The site on ribonuclease H posed a mixed chemical problem. Loops rich in glycine and proline offered exposed backbone and a few nonpolar side chains, while the helix beside them carried both acidic and basic groups. A binder had to cover the nonpolar surface without leaving the polar groups short of partners. All structures and outcomes described here were model predictions, and none was checked by experiment.

Target sequence: MHKQVEIFTDGSCLGNPGPGGYGAILRYQQHEKTLSEGFFMTTNNRMELLAAIVALEALKFPCKITLTTDSQYVRQGITKWIHSWKKRQWRKADKSPVLNVDLWKRLDKAIERHEIEWHWVKGHAGHDENERCDELAKAAAQSPTKEDTGYLESQQDKT

Starting nanobody: EVQLVESGGGVVQPGGSLRLSCAASGSTISGALMAWYRQAPGKQRELVALIYPNGRTYSADSVKGRFTISRVNAKDTVYLQMNSLRPEDTALYYCYMFVWEGGRGDDYWGQGTLVTVSS

Here is the predicted structure of the unmutated complex.
């Protein structure tokens, strides 16, 4: 039987685009682990994606997962867009590249071996764990330590 | 109540200079992340420059070498020195402040000051 894990995630980005961070809480029975990291230049959507990606990647074995997020962007990608993107080899209908394709591919791979029940919530009110993730994300954004190279590379043609 | 008030915008010829100021009231800026954003008509808002509490700065590639952000904490004021101005720098310039205090993060935006670069 697979271990049952609760995951809570949030991303934040100051100014957007700007400094950003993610926060995640992984819970198994009474044990809890937090993940958080700050990035010098990124977007809110990239941090929301990365929060889910890193939390799933932190699990070494297949799990039964309840993943809670208020990200509409992640919701739309998972429930509506991803099947069409994969069918079109990660291109949109007009054949332009999928935005944030680097992270979408990474998320798609991270979910393959788990049984994930996605819980889509509206905002943080009444959801203490997602409020904690928001606090982690904002604190990380104020003191970033990492570069979001995928974002920076996507911006190189705009000089 | 925290307020950010920008000043120093105006009309300038290409190659000219302007210095924008943003004065904060209702809060000190000493521990805050401060930034300048701009928005040209019909375009999305973009980051111009930012300065962290520890003094580290970032400038967008489009303004690097021409614009310098600085802060004077004793005056609760952040500046943007804009040199070698170009027509594409024409935009409404906004001051941004982010404060993390007491386990809570809050952000604030100014109303903007208009910069027009034309011959």

Residues were numbered sequentially along each chain, not by an antibody scheme. Every swap was made in the binder, and each candidate was built on and compared with the reference, the best design up to that point.

Y52F+G105R was predicted to be harmful. Binder Y52, in CDR2, had rested against target P19, F40 and P144, while G105 in CDR3 only grazed target K138. The candidate had no reliable pose. An arginine near that lysine might have caused crowding or repulsion, but the two swaps were not separated. The starting design remained the reference.

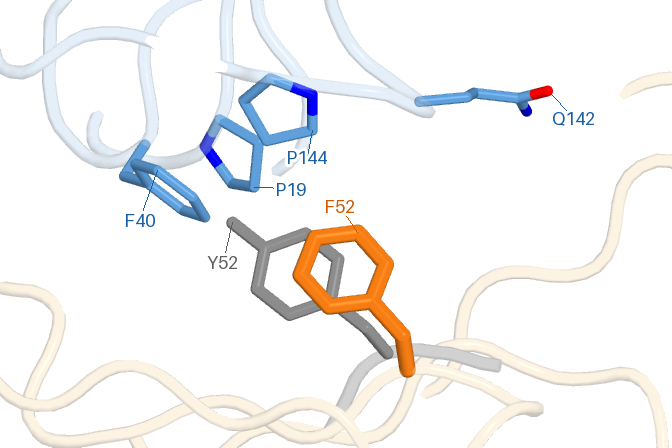
Y52F beside target P19, F40, Q142 and P144, with the old side chain in gray, the new one in orange and target residues in blue. In every panel, a dashed line is a polar contact in that particular model; some don't hold up in repeat predictions, and the text doesn't count them.

Y96H was predicted to destabilize the complex severely. The CDR3 tyrosine had covered target L14 and G15 and hydrogen-bonded to the G15 backbone. Histidine is shorter and more polar, so it probably could not do both jobs, and no dependable binding geometry emerged.

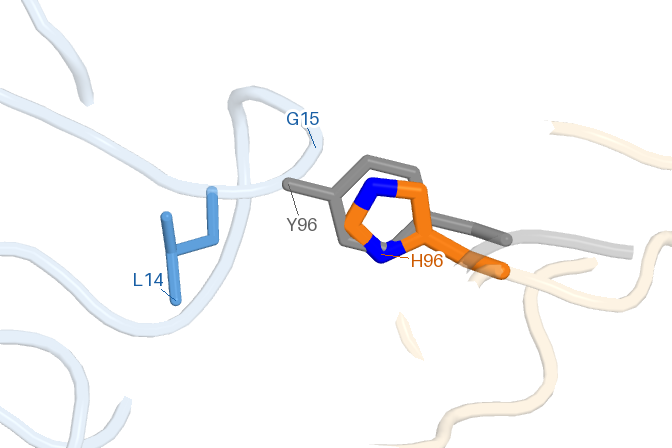
Y96H with target L14 and G15.

G31S+Y52R was predicted to be very harmful. G31 in CDR1 had bonded through its backbone to target Q142, and serine might have restricted that backbone. Arginine at 52 put a flexible, charged chain where a ring had met the target's prolines and F40. With the pose uncertain, either swap could have been responsible.

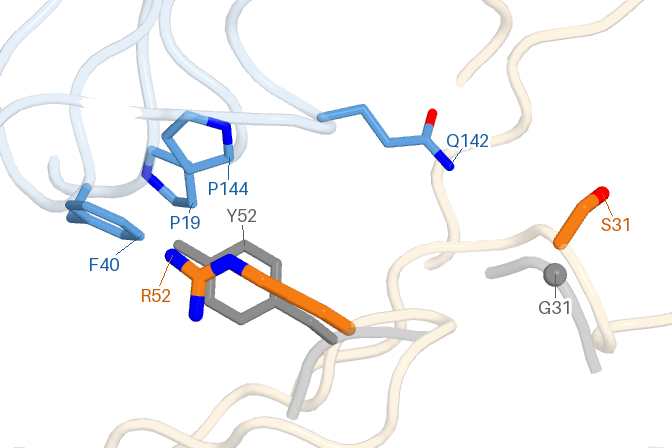
Y52R and G31S with target P19, F40, Q142 and P144.

Y96I was predicted to destabilize the complex. Isoleucine kept nonpolar bulk for target L14 but had no hydroxyl to offer the G15 backbone, and the binder could not be placed with confidence. Hydrophobicity alone appeared insufficient here.

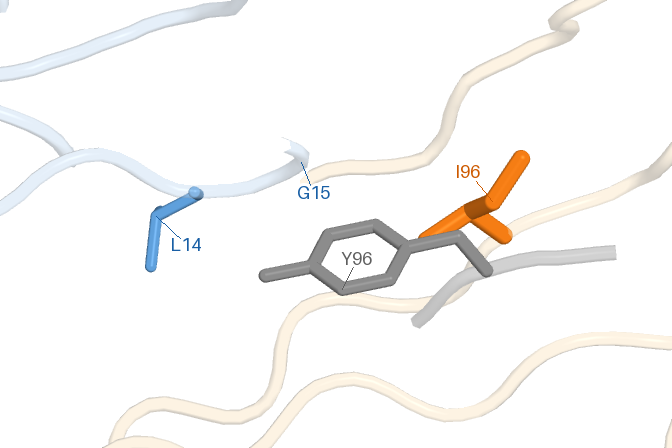
Y96I with target L14 and G15.

For Y96K+F98V, the prediction was strong destabilization. The two CDR3 rings had shared target L14, with Y96 also reaching G15 and F98 reaching Q142. A charged chain and a small branched one plausibly left that leucine poorly covered, although no trustworthy pose was available to show it.

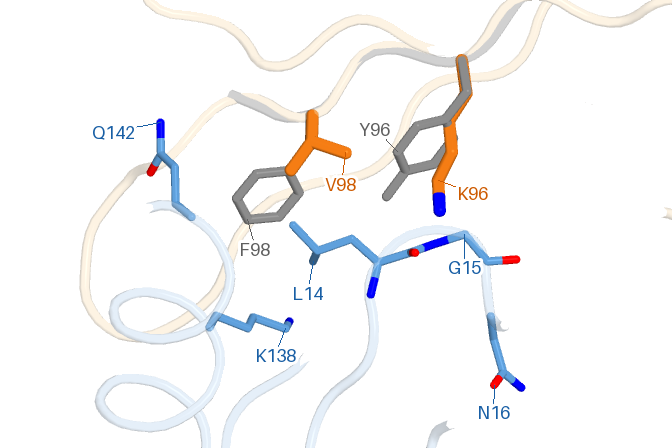
Y96K and F98V laid onto the earlier design's pose, with target L14, G15, N16, K138 and Q142.

Y96E+F98E was also predicted to be highly harmful. The same rings gave way to carboxylates, which are costly to strip of water and poor partners for target L14. That offered a likely explanation, though the binding mode was unresolved.

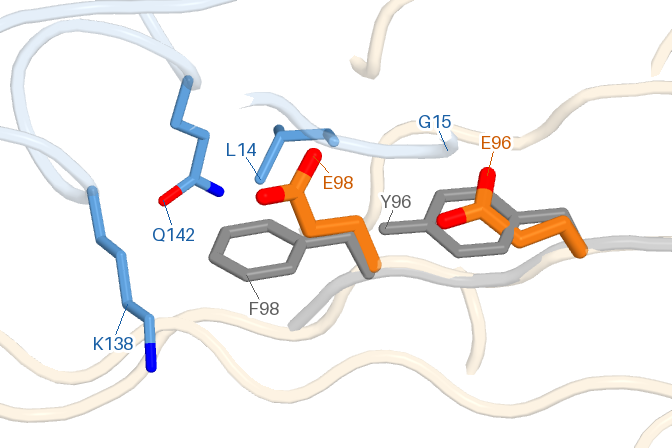
Y96E and F98E laid onto the earlier design's pose, with target L14, G15, K138 and Q142.

L50M+R56F was predicted to destabilize the complex greatly. In CDR2, L50 had lain against target P19 and R56 against target F40. Both replacements could in principle suit nonpolar partners, yet no credible pose resulted, and the earlier contacts did not explain why.

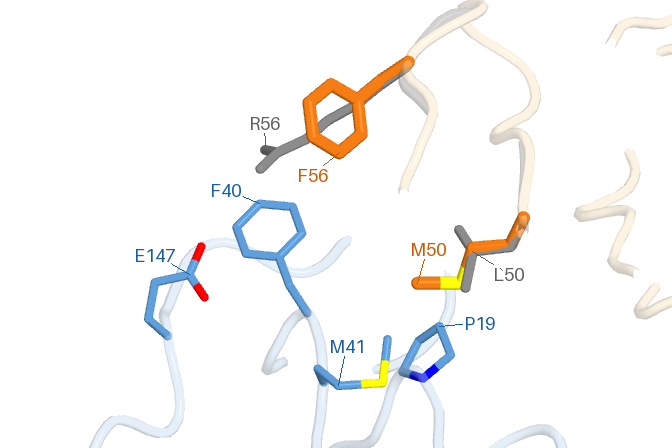
L50M and R56F laid onto the earlier design's pose, with target P19, F40, M41 and E147.

F98G was predicted to be harmful. It deleted the ring that had spanned target L14 and Q142 and left the pose in doubt. As a lone swap, it showed that the prediction depended on this side chain, presumably because it filled the space between loop and helix.

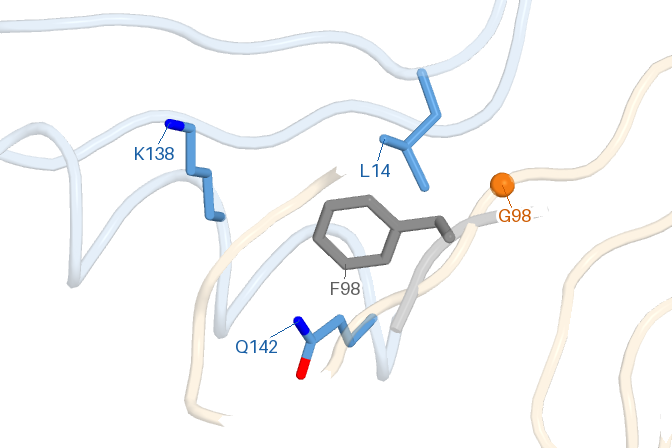
F98G with target L14, K138 and Q142.

Severe harm was predicted for R56Y+G103I. Binder R56 had leaned on target F40, whereas G103 in CDR3 had only brushed target E135. The swaps removed a positive charge and put nonpolar bulk near a carboxylate, but without a settled pose their effects could not be told apart.

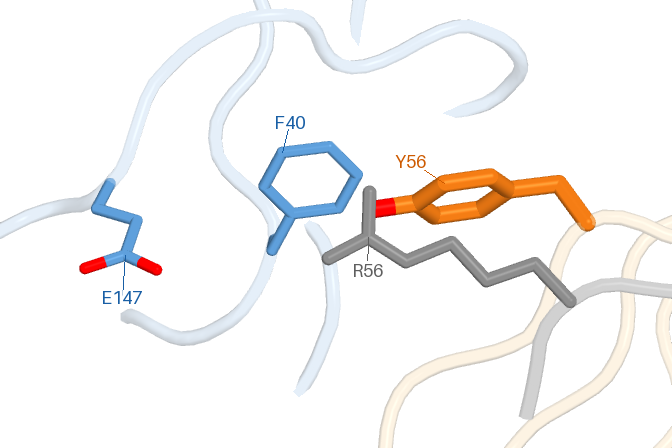
R56Y with target F40 and E147.

F98I+G103L was predicted to be strongly destabilizing. Isoleucine lacked the flat face that F98 had presented to target L14 and Q142, and leucine offered nothing to the charge of E135. Either mismatch might have accounted for the unreliable pose.

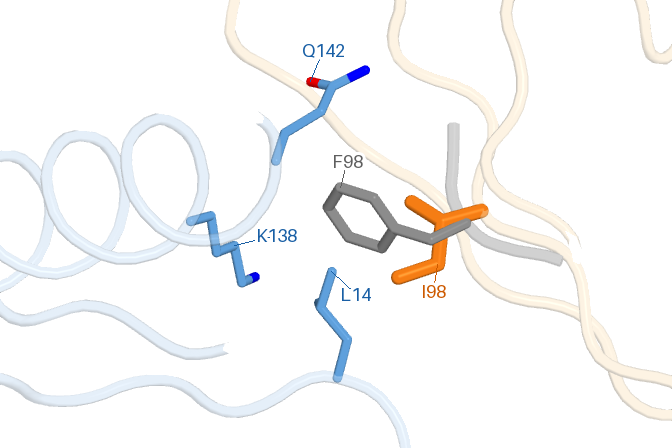
F98I with target L14, K138 and Q142.

R56Y+F98V was predicted to do great harm. It altered the binder's contact with target F40 and shortened the side chain serving L14 and Q142, and the nanobody found no convincing placement. Given the result for F98G, losing the ring probably contributed.

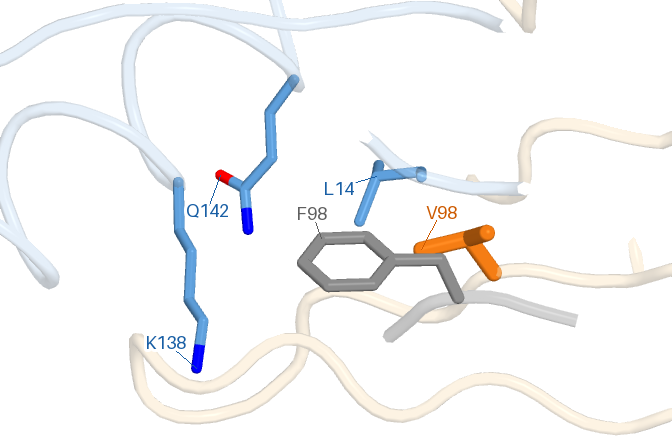
F98V with target L14, K138 and Q142.

Y52F+G103R was predicted to stabilize the complex substantially. F52 kept the tyrosine's contacts with target P19, F40 and P144, so the hydroxyl seemed dispensable. Where glycine had hardly reached target E135, R103 lay against it and formed a salt bridge.

Nearby, binder W100 traded its packing on E135 and K138 for contact with L14 and a hydrogen bond to the K138 backbone. Binder L33 also reached L14, while framework Y37 lost its bond to the L14 backbone. The salt bridge was the likeliest source of the gain, though neither swap was tried alone. This candidate became the reference.

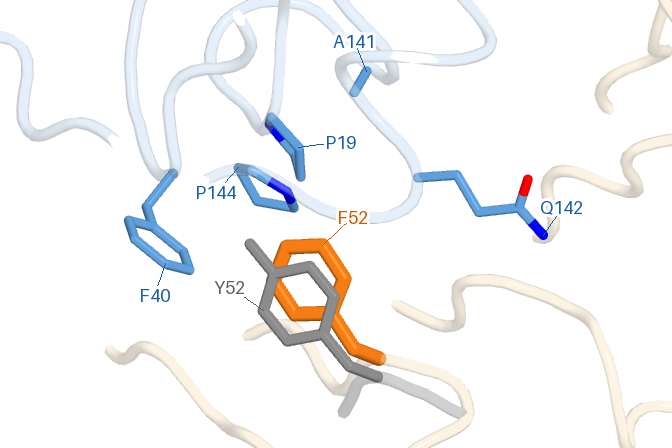
Y52F with target P19, F40, A141, Q142 and P144.

L33T was predicted to be helpful. The CDR1 leucine had touched target L14 and P19; threonine gave up P19, kept L14 and hydrogen-bonded to Q142. Its methyl and hydroxyl groups appeared well matched to a spot between a leucine and an amide.

Binder Y37 regained its bond to the L14 backbone, and F52 and F98 gained contact with Q142. In exchange, F52 left F40, and W100 lost both L14 and its bond to the K138 backbone. The swap was carried forward.

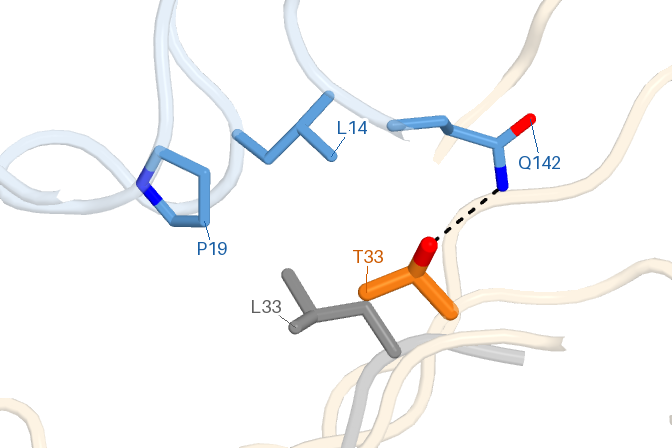
L33T with target L14, P19 and Q142.

L50V+E101V was predicted to stabilize the complex further. V50 still met target P19, and position 101 in CDR3 had no persistent target contact before or after. Elsewhere, binder G31 recovered its backbone bond to Q142, F52 returned to F40 and P53 reached Q142, while G105 lost a backbone bond to K138. The smaller valine at 50 might have let the neighboring loops settle closer, but its share could not be isolated. Both swaps entered the reference.

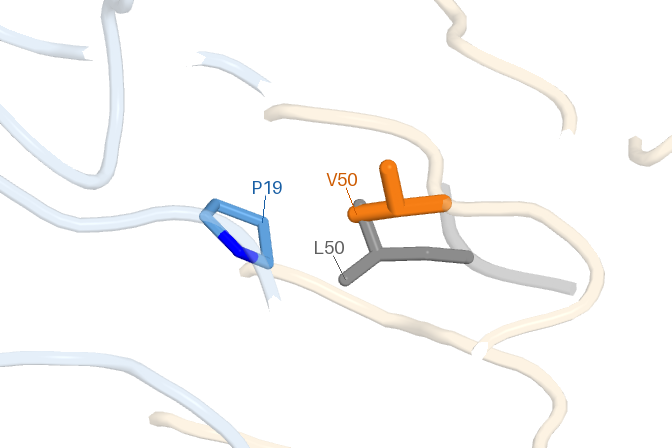
L50V with target P19.

F52Y+G105R was predicted to be very harmful. F52 had been in contact with target P19, F40, Q142 and P144, and G105 had been at the fringe of K138; the new pose was indeterminate. Tyrosine had been accommodated in the starting design, and both candidates carrying G105R fared poorly, so suspicion fell on the arginine near the target's lysine.

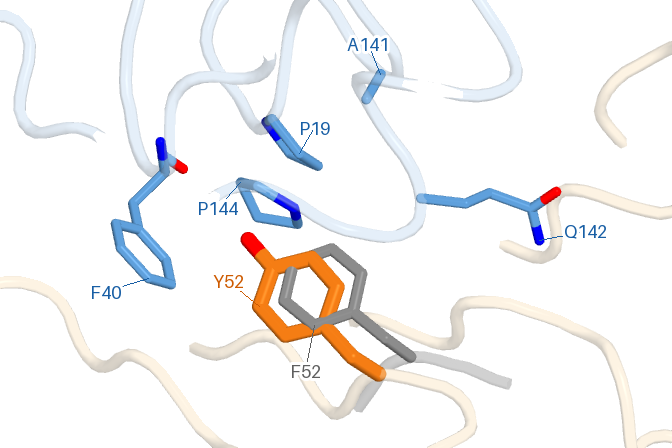
F52Y with target P19, F40, A141, Q142 and P144.

G55D+R56K was predicted to be harmless, with no clear benefit. Position 55 in CDR2 made no lasting target contact with either residue. K56 stayed against target F40 but lacked the arginine's hydrogen bond to the P144 backbone, suggesting that this bond mattered little. The reference was unchanged.

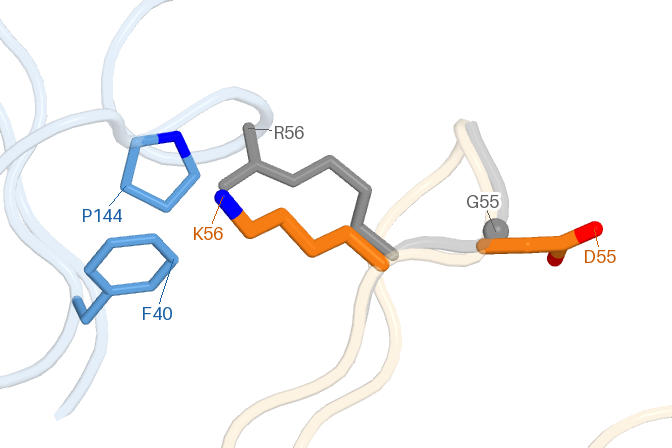
R56K and G55D with target F40 and P144.

Y96K was predicted to destabilize the complex sharply. The tyrosine's hold on target L14 and G15 disappeared, lysine only skimmed P17, and the binder shifted. Hydrogen bonds from binder G31 and T33 to Q142, and from Y37 to the L14 backbone, were lost. New contacts of binder F98 with P19, V99 with the G15 backbone and W100 with S12 did not compensate. Y96 thus appeared to set the position of the whole interface.

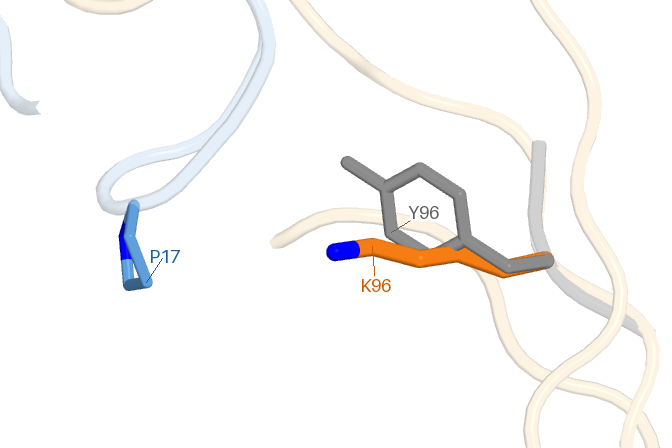
Y96K with target P17, the old binder laid onto the new pose.

Y58K+F98D was predicted to be severely harmful. Y58 in CDR2 had covered target F40 and M41, and F98 had contacted L14, K138 and Q142. Aspartate might have paired with K138, but no firm pose emerged, and replacing both rings with charges probably sacrificed too much nonpolar contact.

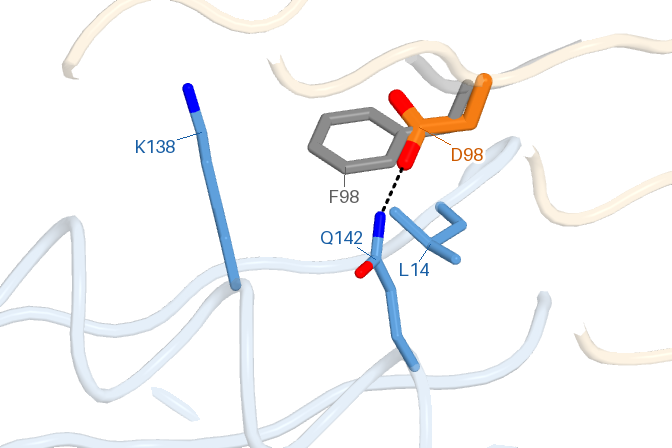
F98D with target L14, K138 and Q142.

The best design overall carried L33T+L50V+Y52F+E101V+G103R. It was predicted to form a much more stable complex than the starting nanobody, and its interface was modelled with confidence.

Final sequence: EVQLVESGGGVVQPGGSLRLSCAASGSTISGATMAWYRQAPGKQRELVAVIFPNGRTYSADSVKGRFTISRVNAKDTVYLQMNSLRPEDTALYYCYMFVWVGRRGDDYWGQGTLVTVSS

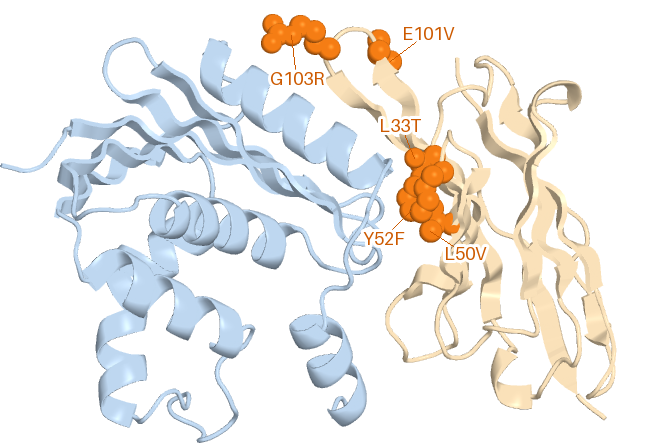
The final complex, with the target in pale blue, the binder in pale orange and side chains that differ from the start as orange spheres.

The predictions favored a binder that gripped the target's L14–P17 loop with aromatic residues: Y96 packing on L14 and G15 and bonding to the backbone, F98 bridging L14 and the helix, and framework Y37 and W109 in support. On the patch formed by target P19, F40, M41 and P144, the preferred design placed a compact valine at 50, rings at 52 and 58, leucine at 47 and a long basic chain at 56. Along the helix, it used W100 for coverage, T33 and the G31 backbone to bond to Q142, and R103 to pair with E135.

The predictions disfavored every tested replacement of Y96 or F98, whether small, aliphatic or charged. On weaker evidence, from paired swaps, they also argued against charge at 52 or 58, a ring at 56, aliphatic bulk at 103 and arginine at 105 beside target K138.